Mutating a minibinder against tRNA 5-hydroxyuridine methyltransferase

The binder covers a patch of tRNA 5-hydroxyuridine methyltransferase built mostly from loops and helices, where charged and polar side chains mix with small residues and a few aromatics. It has 72 residues and meets this surface with two helices and a loop. All structures and binding effects here are computed rather than measured, so they could be mistaken.

Target sequence: MELIPAAVEAFSEKYTSPESGVLYNLNRETHLKVELPHMLSGHVQGQFLRMISYMIRPRRILELGTFTGYSAICLAAGLTDDGVLHTADVNEELETLCRQYFEEAGYSDKIKMHIGKATDIIAQLDEEFDLIFIDADKAGYVHYYDQVWEKLKPGGFILADNVLYHGQVVLPESEQGSQAKAMIRFCEKVLADDRAEQVLLTIRDGVLMIRKK

Starting binder: RTYNLTPLERRDVQDLASDFGQHLRLNAGSDMDEEFYEVLELYVEHAELDKGTELYEAFVELAEERHERRRR

A model of the two together, with the target as the first chain:
């Protein structure tokens, strides 16, 4: 289901700064060569992530769900001079593609790619993060949220992607799949968390922006 | 096996099993079976599947098929 009318979506794309050459090429290569290319963040959401990164000027970013590395490149834009972005994925199939584009974007020294279970990688990282992007398996969202909380700086942010799950969250309950119901439960968990404040943004498939008080 | 699933339930279990398969590591090594059962339990809880229902059994069947493919 399209979350906004196509003409409105086209208007926002028209008036959003274009992708860099590297991001444009990565977007195109993803759509030509990769299974499930719709998982890529894309132009408008990518520029949104890039703008959030510039606003925060993070020294440490954690991303759960690397995919082709598109969002990692966007998020890295606002890193401080000594900043590092850690990105994690279980699937090594796209590692070479990711490292190629990280290098082309000038981020070889700033983006650290980890292959393995997100829970293990989170546990191994002895860092405190300014910004965390959750864009991995939906089944893990509650667990990842709980696990990363101790590693998030007070005043830091978590962005959780896909919380509208193709718009199924607003359908009658009898028309919702288990993934959409799980995203509703995740959103309710965060809303009930006194340690957090949040806003749900209707960008692409929904982003829940969460601030640690 | 054939399950009495509605079209929505069939789509849901396929969607869930696809997501499950992407969460399994391609190179699981000696811990492959333990990983499978850990991830399976996570997804059963995540989707609130009731053990003994046809929806649960259909999901488990698809998950087992993915596990067998990666085991060879």

Each candidate is compared with the parent sequence, meaning the best design so far. Mutated positions always belong to the binder, and the residues they contact belong to the target.

1. The short version for D to L at position 12: likely worse binding. On the binder's first helix, D12 sits against target G177 and S178 and hydrogen-bonds to S178, including its backbone. Leucine cannot make those bonds, which may be why the candidate has no reliable docked arrangement.

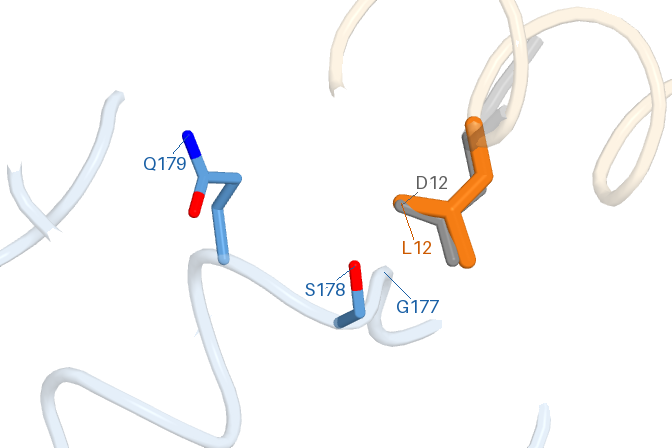
D to L at position 12 near target G177, S178 and Q179, with the old side chain gray, the new one orange and target residues blue. Dashes in these pictures mark polar contacts in a single prediction; the description keeps to bonds found in a majority of the models.

2. Judged against the parent sequence, L to A at position 8 gives a predicted hold that is neither firmer nor looser. L8, early in the first helix, rests on target E175, which alanine only grazes. Binder E48 also stops packing against target R185. Neither contact seems to count for much, and the parent sequence stays.

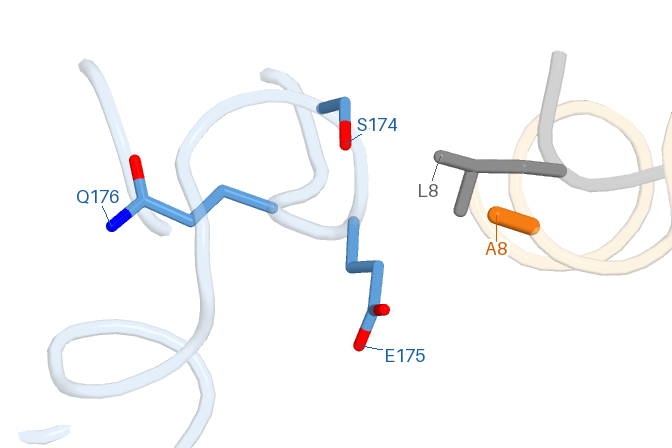
L to A at position 8, with target S174, E175 and Q176.

3. Binding with L to H at position 26 and N to H at position 27 is predicted to hold steady. At this end of the first helix, L26 only brushes target N91, E92 and E93, while H26 leans on V90. H27 gives up the asparagine's hydrogen bond to E92, and binder Q22 gains contact with target M39. The gains and losses may cancel, and neither mutation is kept.

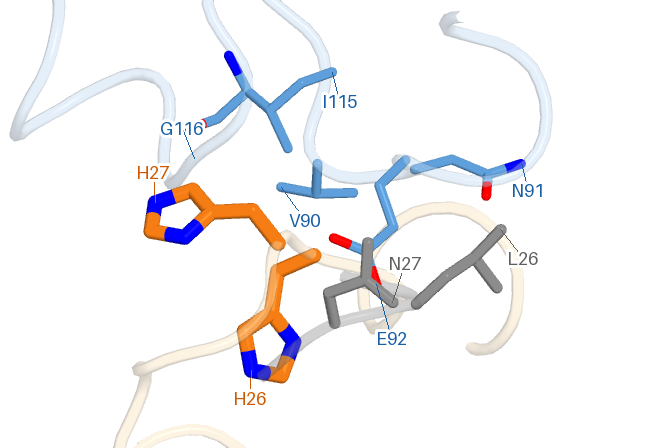
Histidines at positions 26 and 27, with target V90, N91, E92, I115 and G116.

4. Provided D to N at position 19 and E to L at position 48 are both present, the binder's hold is expected to loosen. In the parent sequence, D19 hydrogen-bonds to target Q179, and E48, in a loop, forms a salt bridge with R185. The candidate drops two negative charges and has no dependable placement. Either mutation could be responsible.

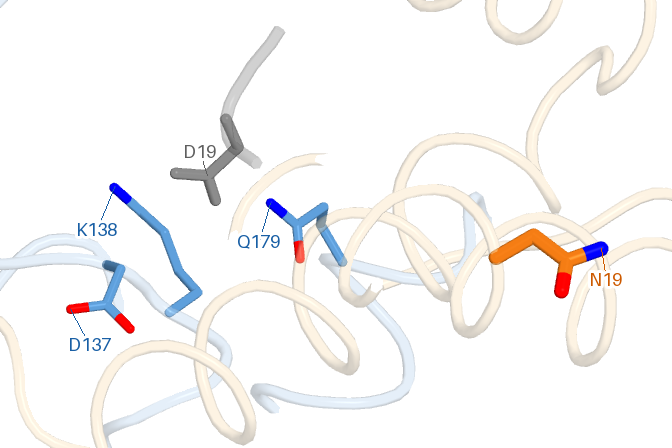
D to N at position 19, with target D137, K138 and Q179.

5. D to R at position 15 leaves a weaker predicted binder. D15 hydrogen-bonds from the first helix to target Y165. Arginine is much longer, carries the opposite charge and cannot accept a bond from a tyrosine hydroxyl, any of which could explain why no convincing complex emerges.

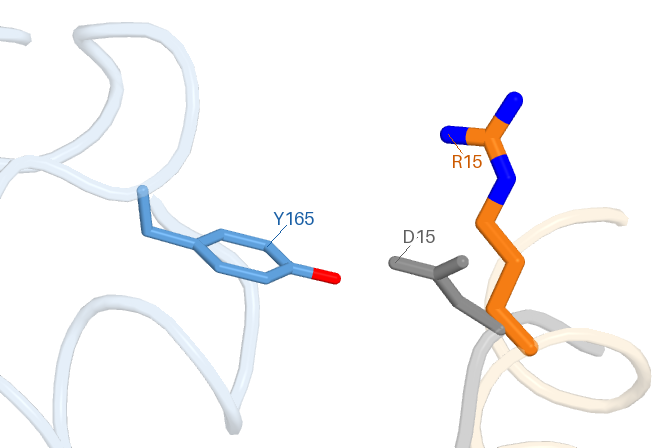
D to R at position 15, with target Y165.

6. With L to K at position 16 in place, predicted binding rises sharply. L16 lies against target Q179, whereas lysine hardly reaches S178 or Q179, so its own contacts do not explain the gain. The whole binder shifts, however. Binder D19 now packs against target K138 and hydrogen-bonds to the backbone of A139, and the backbone of binder D15 bonds to Q179, while binder L8 and D12 lose some contacts. The benefit probably comes from this new seating, and the candidate becomes the parent sequence.

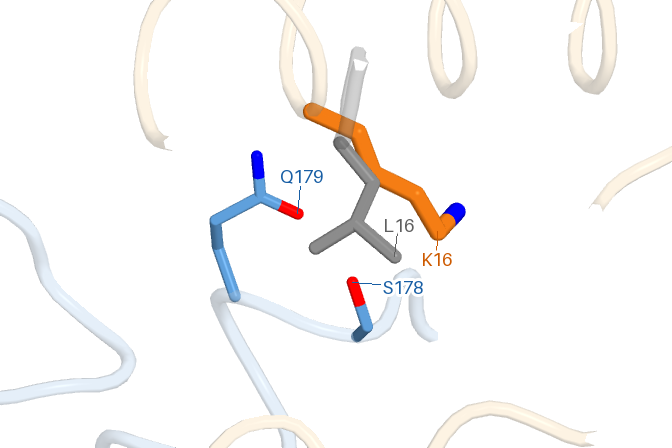
L to K at position 16, with target S178 and Q179.

7. The short version for D to A at position 19: likely much worse binding. D19 now nestles among target D137, K138 and Q179 and hydrogen-bonds to the backbone of K138 and A139. A carboxylate suits the exposed backbone NH groups where a helix begins. Alanine offers them nothing, and the model finds no trustworthy fit.

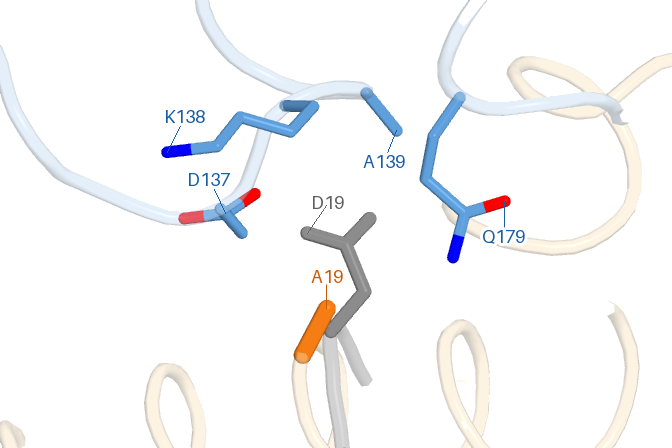
D to A at position 19, with target D137, K138, A139 and Q179.

8. Judged against the parent sequence, S to P at position 18 with A to D at position 47 has a far looser predicted hold. S18 just reaches target L36, and A47, on the second helix, skims A139, S178 and R185. The candidate does not dock convincingly. Proline may distort the first helix, or aspartate may crowd the interface, but their effects cannot be separated here.

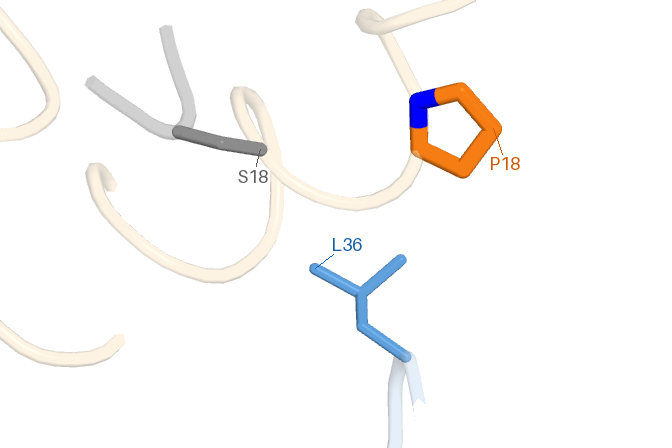
S to P at position 18, with target L36.

9. Binding with L to A at position 26 is predicted to worsen greatly. Since the shift, L26 occupies a pocket lined by target A88, D89, A118 and Y144, and its backbone hydrogen-bonds to that of A118. Alanine would leave much of that space empty, a plausible reason the candidate finds no clear seating. Candidate 3 could replace this leucine, but it then sat outside the pocket.

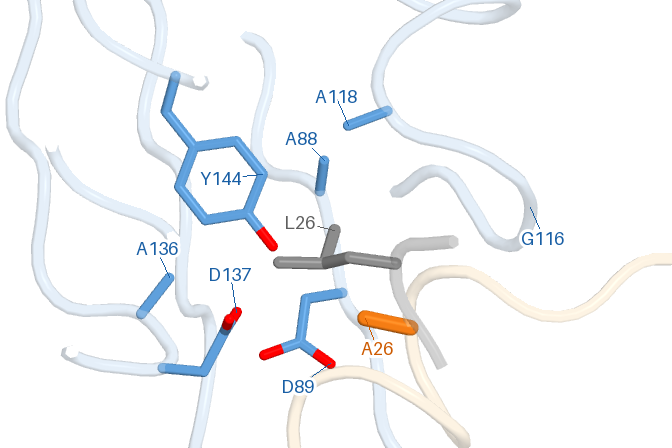
L to A at position 26, with target A88, D89, G116, A118, A136, D137 and Y144.

10. Provided S to V at position 18 and H to Y at position 46 are both present, the hold is expected to tighten. Valine packs against target L36, a hydrophobic partner that serine hardly touches. On the second helix, H46 contacts target A139 and H143. Tyrosine extends this to G140 and Y144, and trades hydrogen bonds to H143 and R185 for one to Q147. Binder L8 and D12 recover their lost contacts, while binder Q22 lets go of target D89 and D15 loses its bond to Q179. Better packing is a reasonable explanation, though neither mutation can be credited alone. Both are carried forward.

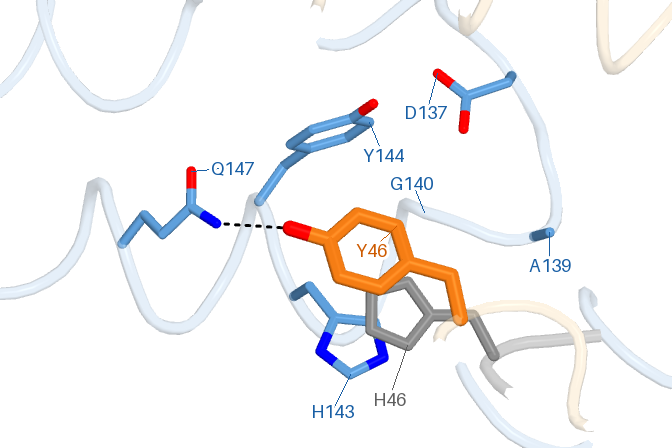
H to Y at position 46, with target D137, A139, G140, H143, Y144 and Q147.

11. L to W at position 26 leaves a much weaker predicted binder. Leucine fits among target A88, D89, A118 and Y144, but the tryptophan candidate has no credible docked position. Its rigid double ring is probably too large. Taken with alanine, this suggests that the pocket needs a side chain of intermediate size.

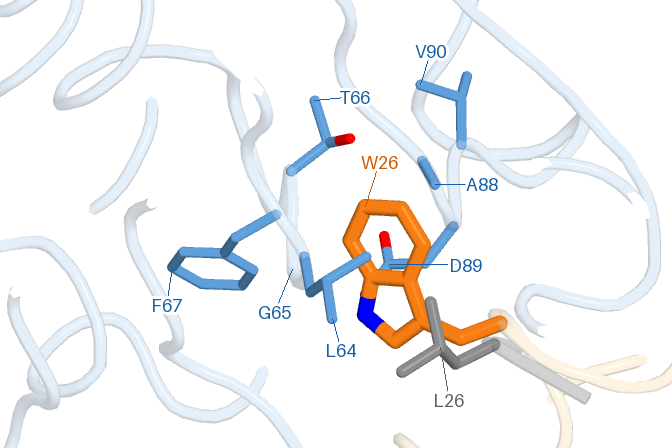
L to W at position 26, with target L64, G65, T66, F67, A88, D89 and V90.

12. With H to N at position 23 in place, predicted binding falls steeply. H23, on the first helix, both lies against target D137 and hydrogen-bonds to it. Asparagine can also donate a hydrogen bond, yet no reliable complex forms, perhaps because it lacks the ring's reach and flat surface.

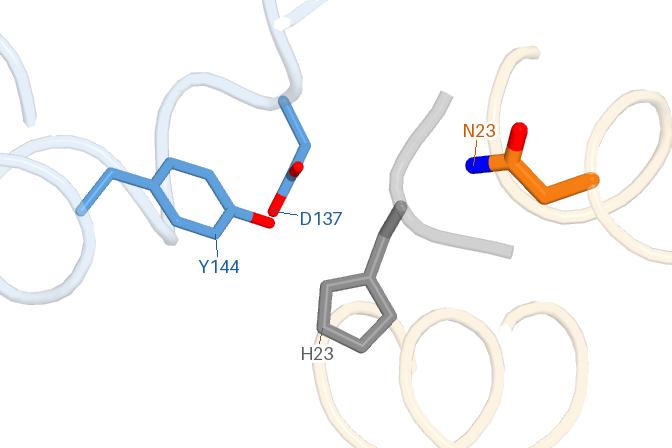
H to N at position 23, with target D137 and Y144.

13. The short version for K to L at position 16: likely better binding. K16 by now hydrogen-bonds to target S178, and leucine packs against that residue instead. Binder E48 makes a salt bridge with target R185, which also bonds to the backbone of binder Y46. In exchange, Y46 loses target Y144 and Q147, and binder E38 loses its salt bridge to K117. This reverses candidate 6, yet the binder keeps the contacts that D19 gained there. The preference at position 16 therefore seems to depend on context, here with V18 and Y46 present. This becomes the parent sequence.

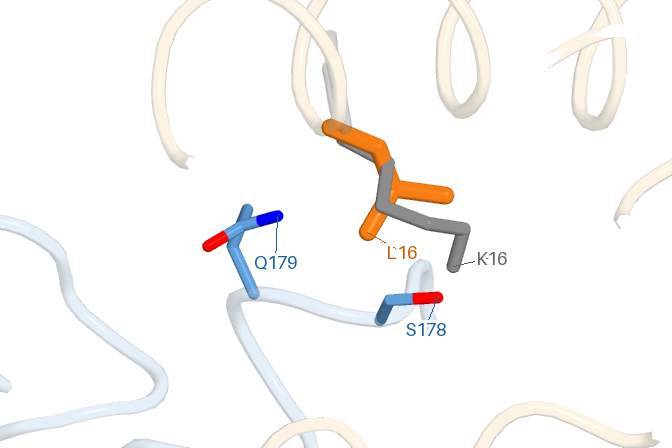
K to L at position 16, with target S178 and Q179.

14. Judged against the parent sequence, H to F at position 23 with Y to F at position 46 has a predicted hold that is about as firm. F23 still lies against target D137, without the hydrogen bond. F46 keeps tyrosine's contacts with A139 and H143 and its backbone bond to R185. Considering the asparagine result too, the rings appear to matter more than their polar groups. The parent sequence is unchanged.

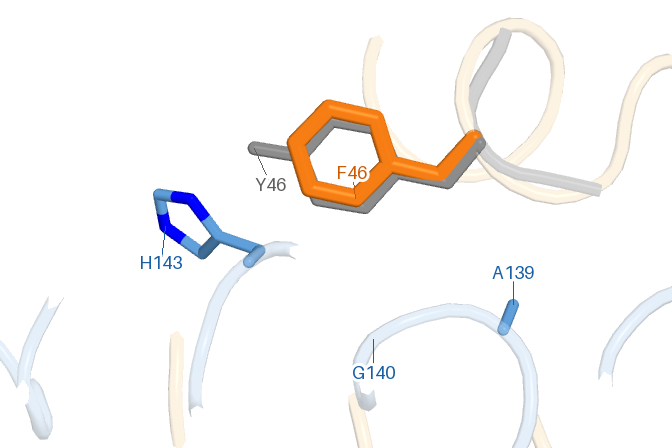
Y to F at position 46, with target A139, G140 and H143.

15. Binding with L to R at position 8 is predicted to worsen. Arginine might pair with target E175, where leucine rests, but it only brushes E175 and Q168. Binder D12 loses its packing on G177 and its hydrogen bonds to S178, and new contacts with target L36, M39 and Q179 do not appear to compensate. Since alanine is tolerated earlier, disturbing D12 is a likelier cause than losing leucine.

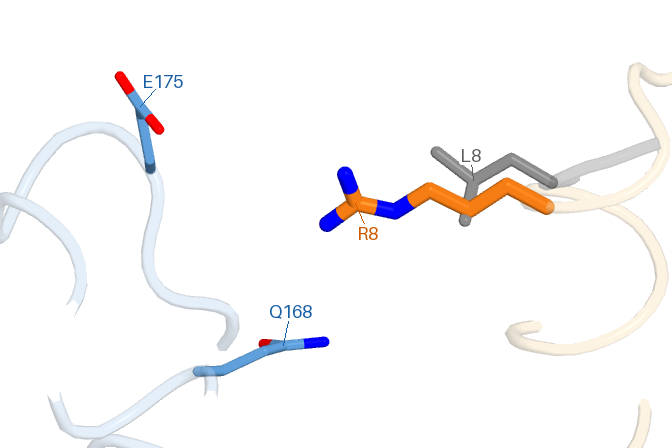
L to R at position 8, with target Q168 and E175.

16. Provided N to F at position 27 is present, the hold is expected to loosen markedly. N27, next to the pocket-filling leucine, now hydrogen-bonds to target Y144. Phenylalanine packs against H143 and Y144 but cannot make that bond, and the added hydrophobic contact seems a poor substitute.

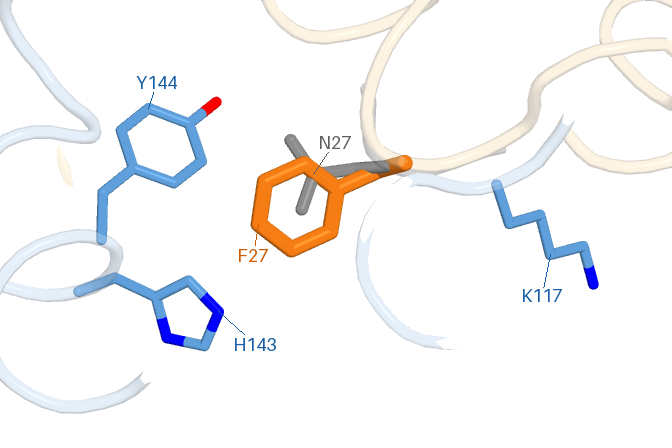
N to F at position 27, with target K117, H143 and Y144.

17. N to Q at position 27 leaves a far weaker predicted binder. Glutamine has the same amide on a side chain one carbon longer. It loses the bond to target Y144 and only skims K117, H143 and Y144, while binder L26 loses contact with A88. In this seating, the site appears to need asparagine's length as well as its polarity.

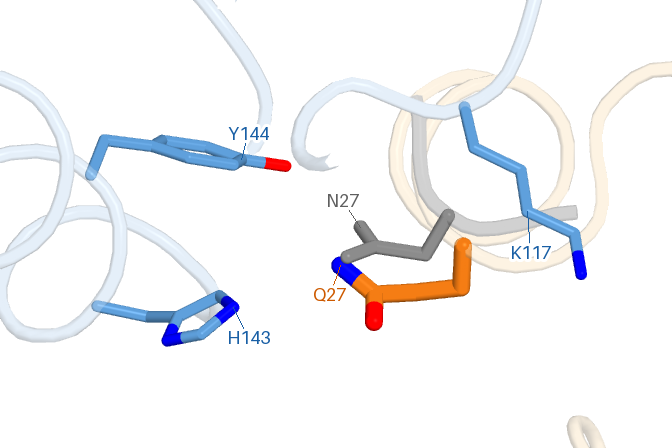
N to Q at position 27, with target K117, H143 and Y144.

The best design overall is candidate 13, which has a confidently modelled interface and is predicted to bind far better than the start. Because position 16 returns to leucine, it differs only by S to V at position 18 and H to Y at position 46.

Final binder: RTYNLTPLERRDVQDLAVDFGQHLRLNAGSDMDEEFYEVLELYVEYAELDKGTELYEAFVELAEERHERRRR

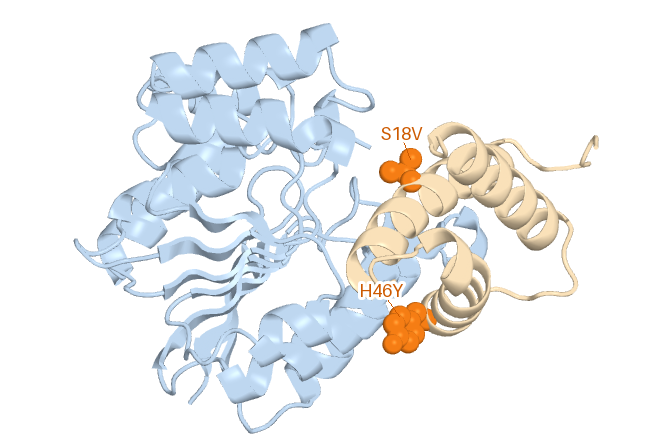
The final complex, with the target pale blue, the binder pale orange and side chains that differ from the start as orange spheres.

The predictions favor a binder whose first helix carries most of the interface. They call for aspartate at position 12 for target S178, at 15 for Y165 and at 19 for the backbone of K138 and A139. Position 23 suits a ring against target D137, position 26 a leucine in the pocket between A88, A118 and Y144, and position 27 an asparagine bonding to Y144.

Around that core, the predictions favor valine at 18 against target L36 together with an aromatic at 46 over A139 and H143. With those present, leucine is preferred to lysine at 16, and binder E48 pairs with target R185. The things to avoid are removing the first helix's key carboxylates, underfilling or overfilling the pocket at 26, and putting asparagine at 23, a larger residue at 27 or arginine at 8. Proline at 18 with aspartate at 47 is also disfavored.